The target is a CopC domain-containing protein from Marinobacterium.

Target sequence: MKTLKSIIAAGLIALSAPAIAHTDMMESHPMDGAMMMEPVKNVEMTFGMDVRLVNVRVIDSSNKPVSIGFSPMTEPAKNFSVPMPMLKPDTYKVDWTAMGEDGHKMTGSFQFMQH

Starting nanobody, numbered sequentially along the chain: QVQLVESGGGSVQAGGSLRLSCVASGDTSRIDILGWFRQAPGKEREGVAALNVRTGNTYYADSVKGRFTVSLDNAKNTVYLQMNSLKPEDTALYYCAAFELISGPNRPPGSKEYWGQGTQVTVSA

Computed backbone of the complex, before any changes:
């Protein structure tokens, strides 16, 4: 006796969750490409290893720097929170430079919108 | 260079549903974010929901989370806002908007925002 396996083709409801693309070395909040509907008070960066955050620069859509209170690193960490001034509705790019404990330099950027 | 046309607004009783549509036309190749904003009489315009067209990530105002869903049909260049469990507080003129993120040092100066004319949503008690 052969058992008839009725494969009901369930319609593929692949609600693919949005792929959270992060680099192997850093995740940020705001995430790259995010639209923030609440005021961004801090930019958070989390690295996969202890680093010294050497520099952070924020520019607006007119390529003008945003004045931030970033101080050069004091000790290695994985997590950094950089305070922001009151951001006007605009697109912002964050450029960052970090150095691993082995002296390896890393650079990157991400963007977000404040609305 | 980008035109946005909203439709699907109307009047509905509290607890009802509406689906807004926004058709984007023109040169849409550089659009990174499509979103919905609203303005009630006497209030400032506020963000409602948005979608990053590159990643598929969605963003919602706290006041609409769990009730509204933004989605995109790339084949039709159309962004939707499904509004469920509507409340009188959702009464507003709803705008579609499109945004370009900063794409490099050679980005031309000028506005990178595009706005529709809006569609009215009225929710009665």
């Amino acid at each position: 006796m052969k058992t008839l396996k009725s494969i009901i083709a369930a319609g593929l409801i692949a609600l693919s969750a949005p792929a959270i693309a992060h680099t192997d070395m850093m995740e940020s909040h705001p995430m790259d490409g995010a639209m923030m509907m609440e005021p961004v008070k801090n930019v958070e960066m989390t690295f996969g290893m202890d680093v010294r955050l050497v520099n952070v620069r924020v520019i607006d859509s007119s390529n003008k720097p945003v004045s931030i209170g970033f101080s050069p690193m004091t000790e290695p960490a994985k997590n950094f929170s950089v305070p922001m001034p009151m951001l006007k509705p605009d697109t912002y790019k964050v450029d960052w430079t970090a150095m691993g404990e082995d002296g390896h330099k890393m650079t990157g950027s991400f963007q977000f919108m404040q609305h | 260079q980008v035109q946005l046309v909203e439709s699907g607004g109307g009047s509905v009783q509290a607890g009802g549903s509406l689906r807004l549509s926004c058709v984007a036309s023109g040169d849409t190749s550089r659009i990174d974010i499509l979103g919905w904003f609203r303005q009630a009489p006497g209030k400032e315009r506020e963000g409602v929901a948005a979608l990053n067209v590159r990643t598929g990530n969605t963003y919602y105002a706290d006041s609409v989370k769990g009730r509204f869903t933004v989605s995109l049909d790339n084949a039709k260049n159309t962004v939707y806002l499904q509004m469920n469990s509507l409340k009188p507080e959702d009464t507003a003129l709803y705008y579609c908007a499109a945004f370009e993120l900063i794409s490099g040092p050679n980005r031309p100066p000028g506005s990178k925002e595009y706005w529709g004319q809006g569609t009215q949503v009225t929710v009665s008690a």

All structures, and all judgments of whether a substitution strengthens, weakens or preserves binding, are computed rather than measured.

## Candidate 1: L101S

According to the prediction, L101S makes the binder worse at holding the target. In the starting design, which remains the parent, this CDR3 leucine lies against target G33, T91 and M113. The variant cannot be placed confidently, plausibly because serine offers too little nonpolar surface.

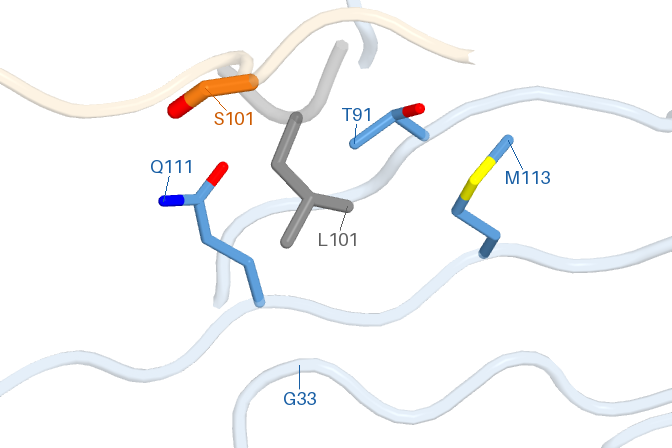
L101S overlaid on the parent's pose, with the old side chain gray, the new one orange and target G33, T91, Q111 and M113 blue. The close-ups each come from a single predicted structure, whose polar contacts are dashed; some don't hold up in repeat predictions, and the text doesn't count them.

## Candidate 2: I102V

The I102V variant is predicted to bind the target less tightly than the parent. I102, in CDR3, contacts target S61, T91, Y92 and K93, and its backbone hydrogen-bonds to target Q111. Valine is one carbon smaller and may cover this patch less fully, although no reliable pose emerges.

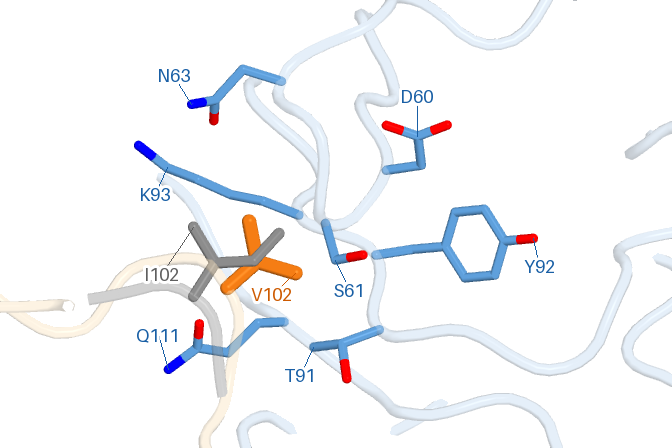
I102V with target D60, S61, N63, T91, Y92, K93 and Q111.

## Candidate 3: E113Y

Our model suggests that E113Y hinders recognition of the target. Binder E113, in CDR3, only grazes target H115, and the variant's placement is uncertain. An aromatic ring replaces a negative charge, but so marginal a contact does not explain the loss.

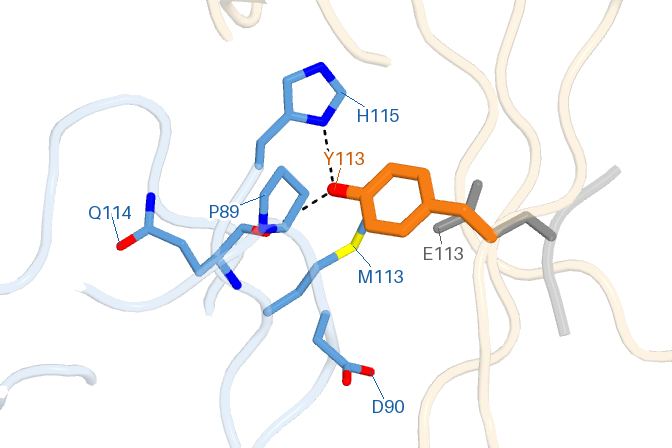
E113Y with target P89, D90, M113, Q114 and H115.

## Candidate 4: Y59L

Y59L, when placed in the parent, shifts predicted binding unfavorably. This CDR2 tyrosine hydrogen-bonds to the target backbone at G33 and rests against A34 and M35. Leucine has neither the ring nor the polar tip, and yields no dependable pose.

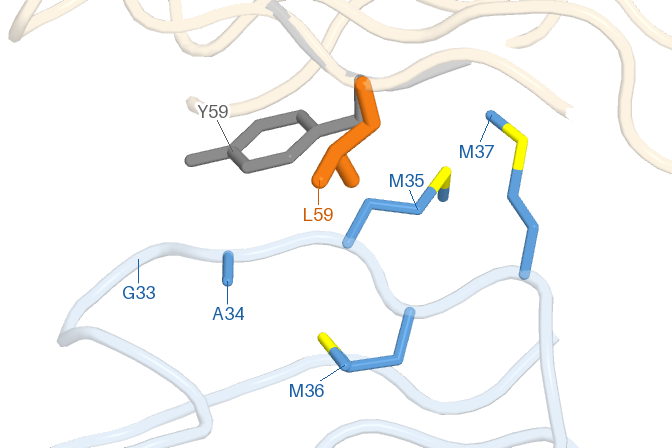
Y59L overlaid on the parent's pose, with target G33 to M37.

## Candidate 5: I33L

The prediction is that I33L weakens the binder's hold on the target. I33, in CDR1, touches target M35 and M113; the variant's contacts are unresolved. Since leucine is equally large and similarly hydrophobic, the branching of the side chain probably matters.

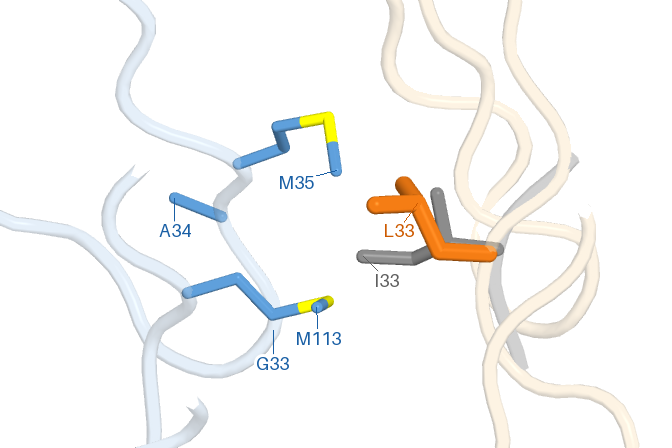
I33L overlaid on the parent's pose, with target G33, A34, M35 and M113.

## Candidate 6: I102L

The modelled complex with the I102L variant is weaker than the parent's. No trustworthy pose shows whether the contacts with target S61 and T91 to K93 survive. With valine also disfavored, isoleucine's particular shape appears to suit this parent.

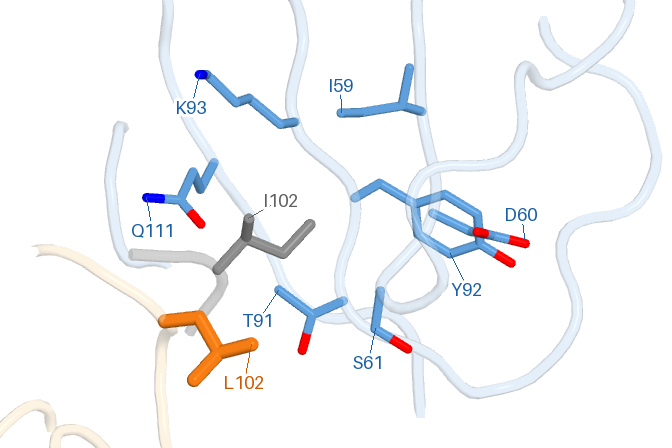
I102L overlaid on the parent's pose, with target I59 to S61, T91 to K93 and Q111.

## Candidate 7: Y59F

Our model suggests that Y59F impairs recognition of the target. Phenylalanine retains the ring that meets target A34 and M35 but lacks the hydroxyl for bonding to G33. The variant has no well-defined placement, suggesting that a nonpolar ring alone is insufficient.

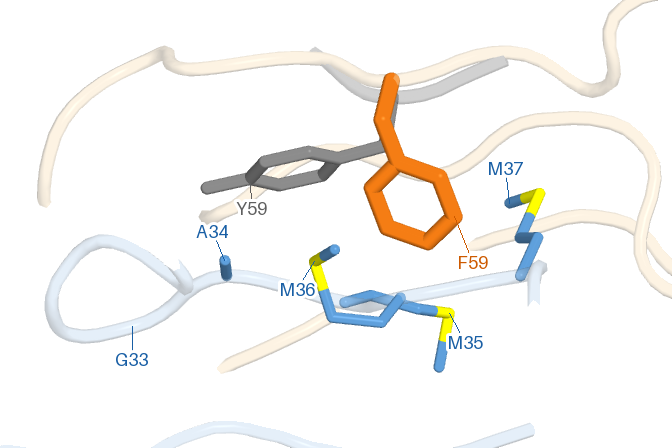
Y59F overlaid on the parent's pose, with target G33 to M37.

## Candidate 8: Y59Q

Introduced into the parent, Y59Q shifts computed binding favorably. Glutamine keeps the contacts with target A34 and M35, and binder L101 gains one with target Q111. The hydrogen bond from position 59 to target G33 disappears, so it is evidently dispensable. A preference for a polar tip would fit all four residues seen here, perhaps because the neighboring target loop exposes polar backbone. This candidate becomes the parent.

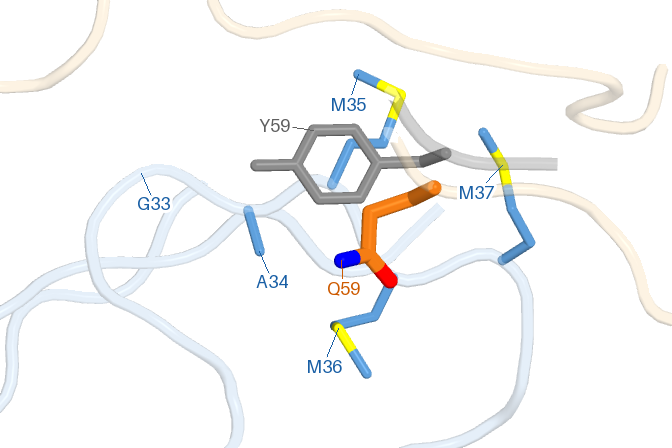
Y59Q with target G33 to M37.

## Candidate 9: F99W

According to the prediction, F99W makes the binder far worse at holding the target. F99, in CDR3, sits against target M35 and M113, whose sulfur-containing side chains pair well with aromatic rings. The larger indole may fit poorly there, though the variant cannot be positioned reliably.

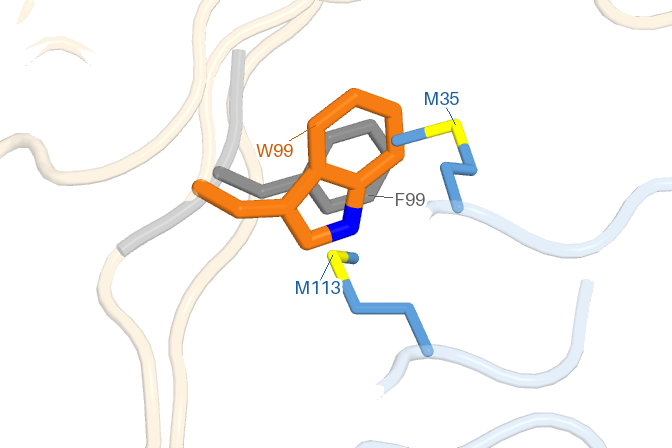
F99W with target M35 and M113.

## Candidate 10: L101W

The L101W variant is expected to bind about as tightly as the parent. Tryptophan keeps leucine's contacts with target G33 and M113, exchanges Q111 for T91 and hydrogen-bonds to the G33 backbone. The binder shifts, gaining contacts with target M36 and M37 and a backbone hydrogen bond from its R107 to target K93. However, binder Q59 leaves target A34, and binder I102 leaves target S61 and T91. Gains and losses seem to cancel, and L101 is retained.

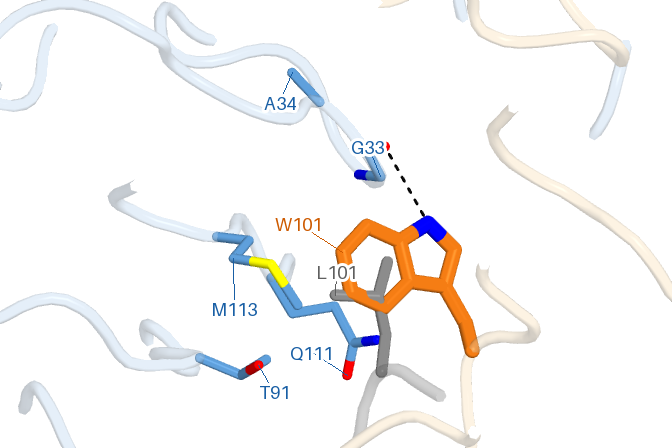
L101W with target G33, A34, T91, Q111 and M113.

## Candidate 11: N57S

Our model suggests that N57S has little effect on recognition. N57, in CDR2, leans on target M31, which the shorter serine hardly reaches. Binder R107 gains a hydrogen bond to the target S61 backbone, while binder L101 loses target Q111. The exchange appears roughly even, and the parent stands.

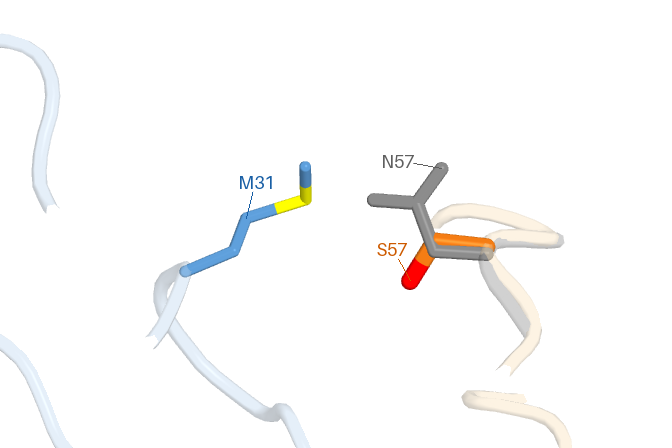
N57S with target M31.

## Candidate 12: N52Y

In the parent, N52Y moves predicted binding in an unfavorable direction. This CDR2 asparagine hydrogen-bonds to the target G33 backbone; tyrosine instead contacts A34 and bonds to the M35 backbone. The pose changes, adding CDR3 contacts with target N63, K93 and H115, but binder A50, Q59 and L101 lose target M35, A34 and Q111, respectively. The bulky ring may displace the binder from a better arrangement.

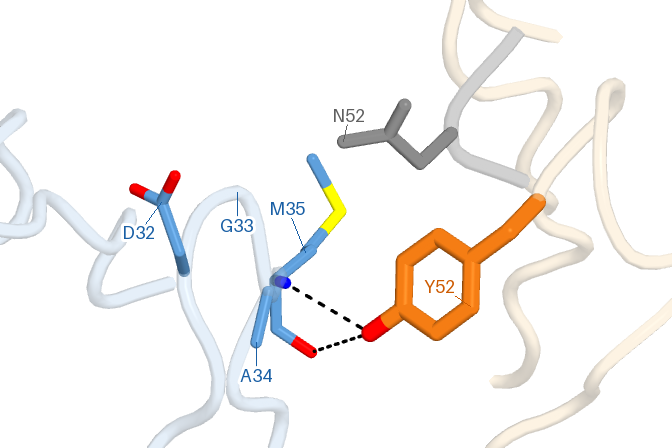
N52Y with target D32 to M35.

## Candidate 13: N57T

By the prediction, N57T leaves the binder essentially no better or worse at holding the target. Like serine, threonine only brushes target M31, suggesting that asparagine's closer contact contributes little. N57 is kept.

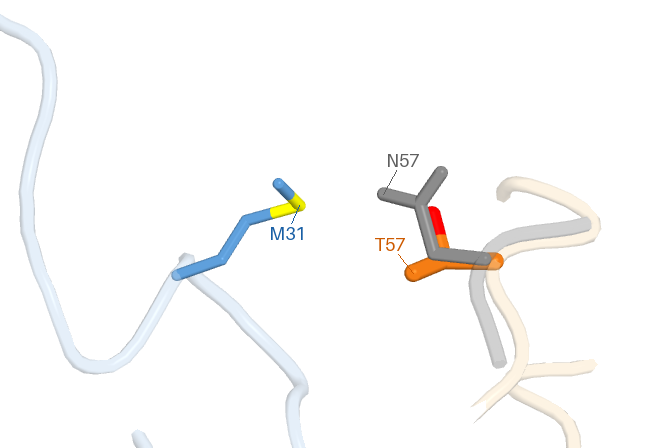
N57T with target M31.

## Candidate 14: F99L

The F99L variant forms a weaker computed complex than the parent. Leucine remains hydrophobic but cannot present a flat aromatic face to target M35 and M113. That may account for the loss, although the pose is uncertain.

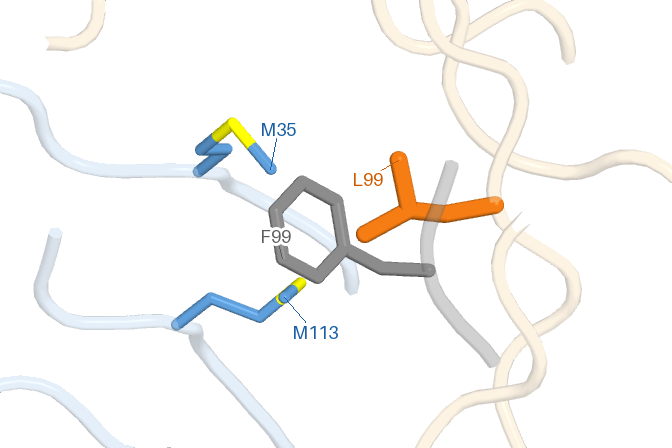
F99L with target M35 and M113.

## Candidate 15: F99Q

Our model suggests that F99Q severely hinders recognition. No credible pose is obtained. The penalty exceeds leucine's, consistent with target M35 and M113 preferring a nonpolar partner to an amide.

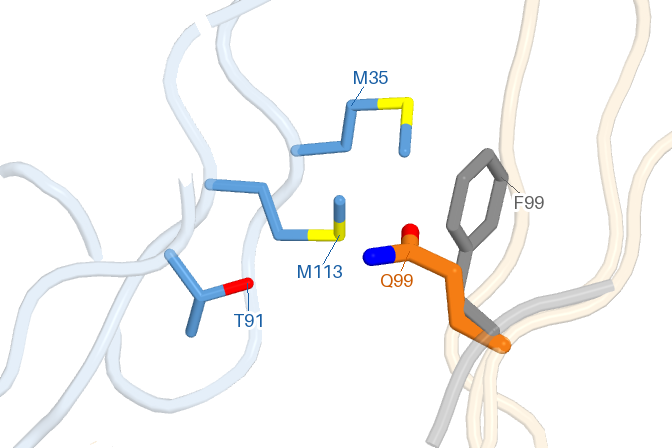
F99Q overlaid on the parent's pose, with target M35, T91 and M113.

## Candidate 16: G110S

G110S, when placed in the parent, produces a large favorable shift in predicted binding. G110, in CDR3, shares a backbone hydrogen bond with target S61, whereas serine only skims target T91 and Q111. The binder repositions: its F37 reaches target M37, Q59 moves from target A34 to M36, and the R107 backbone bonds to target K93. Binder L101 and I102 lose target Q111 and S61, respectively.

Serine is less flexible than glycine and may act through loop shape. The new contacts alone do not explain the gain, since L101W makes them too. This candidate becomes the parent.

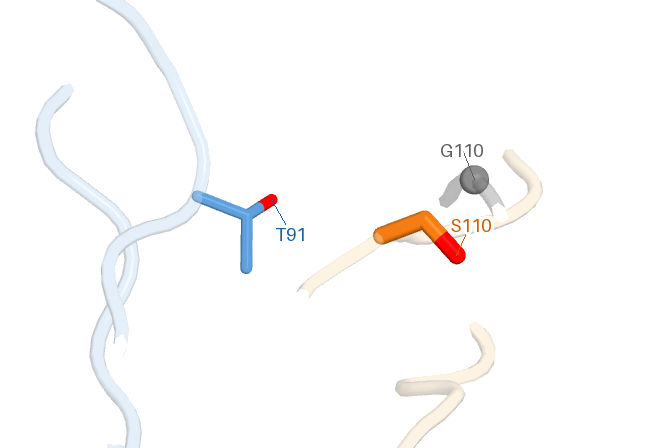
G110S with target T91, the previous binder overlaid on the new pose.

## Candidate 17: F99W

According to the prediction, F99W makes the parent, now carrying S110, far worse at holding the target. Tryptophan meets target M35 and M113 as phenylalanine does, so the contacts do not explain the penalty. Its recurrence in a second parent suggests a limit on ring size or shape, and F99 is retained.

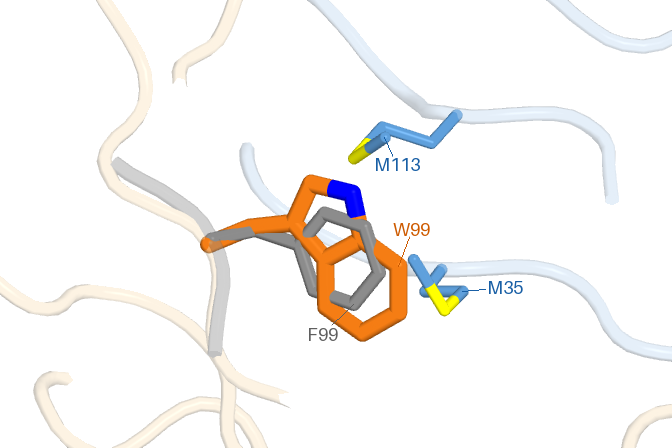
F99W in the S110 parent, with target M35 and M113.

## What the target favors

The best design carries Y59Q and G110S. It is predicted to bind far better than the starting nanobody, with moderate confidence in the modelled interface.

Final sequence: QVQLVESGGGSVQAGGSLRLSCVASGDTSRIDILGWFRQAPGKEREGVAALNVRTGNTQYADSVKGRFTVSLDNAKNTVYLQMNSLKPEDTALYYCAAFELISGPNRPPSSKEYWGQGTQVTVSA

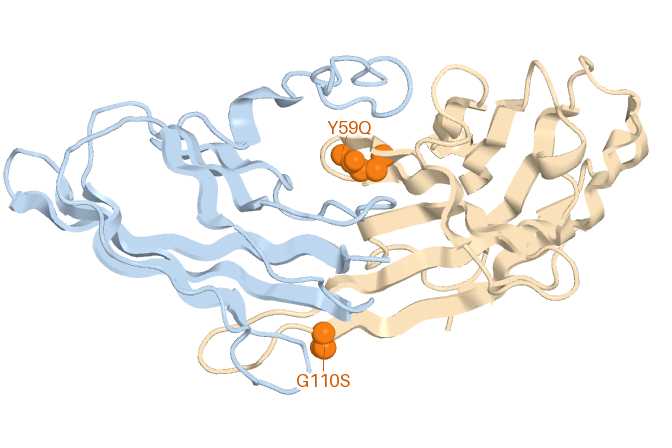
The final complex, with the target pale blue, the binder pale orange and the substituted side chains Q59 and S110 as orange spheres.

The predictions favor closely fitted nonpolar side chains around target M35 and M113. Binder I33, F37, A50, Q59 and F99 surround the first methionine, while F99, L101 and S111 meet the second. Among the residues tried, position 99 prefers phenylalanine, position 33 prefers isoleucine, and position 101 accepts a large hydrophobe, either leucine or tryptophan.

Along the target loop from G33 to M36, the predictions favor amides: a compact asparagine at binder position 52 and glutamine at 59. Position 57 tolerates small polar alternatives. In CDR3, serine is favored over glycine at 110, and in the final model binder P109 covers target I59 to S61, T91 to K93 and Q111. Binder I102 occupies much of that patch in the starting design, where it outperforms valine and leucine.

The predictions argue most strongly against tryptophan or glutamine at binder position 99. They also disfavor leucine at 33 or 99, leucine or phenylalanine at 59, serine at 101, and tyrosine at 52 or 113.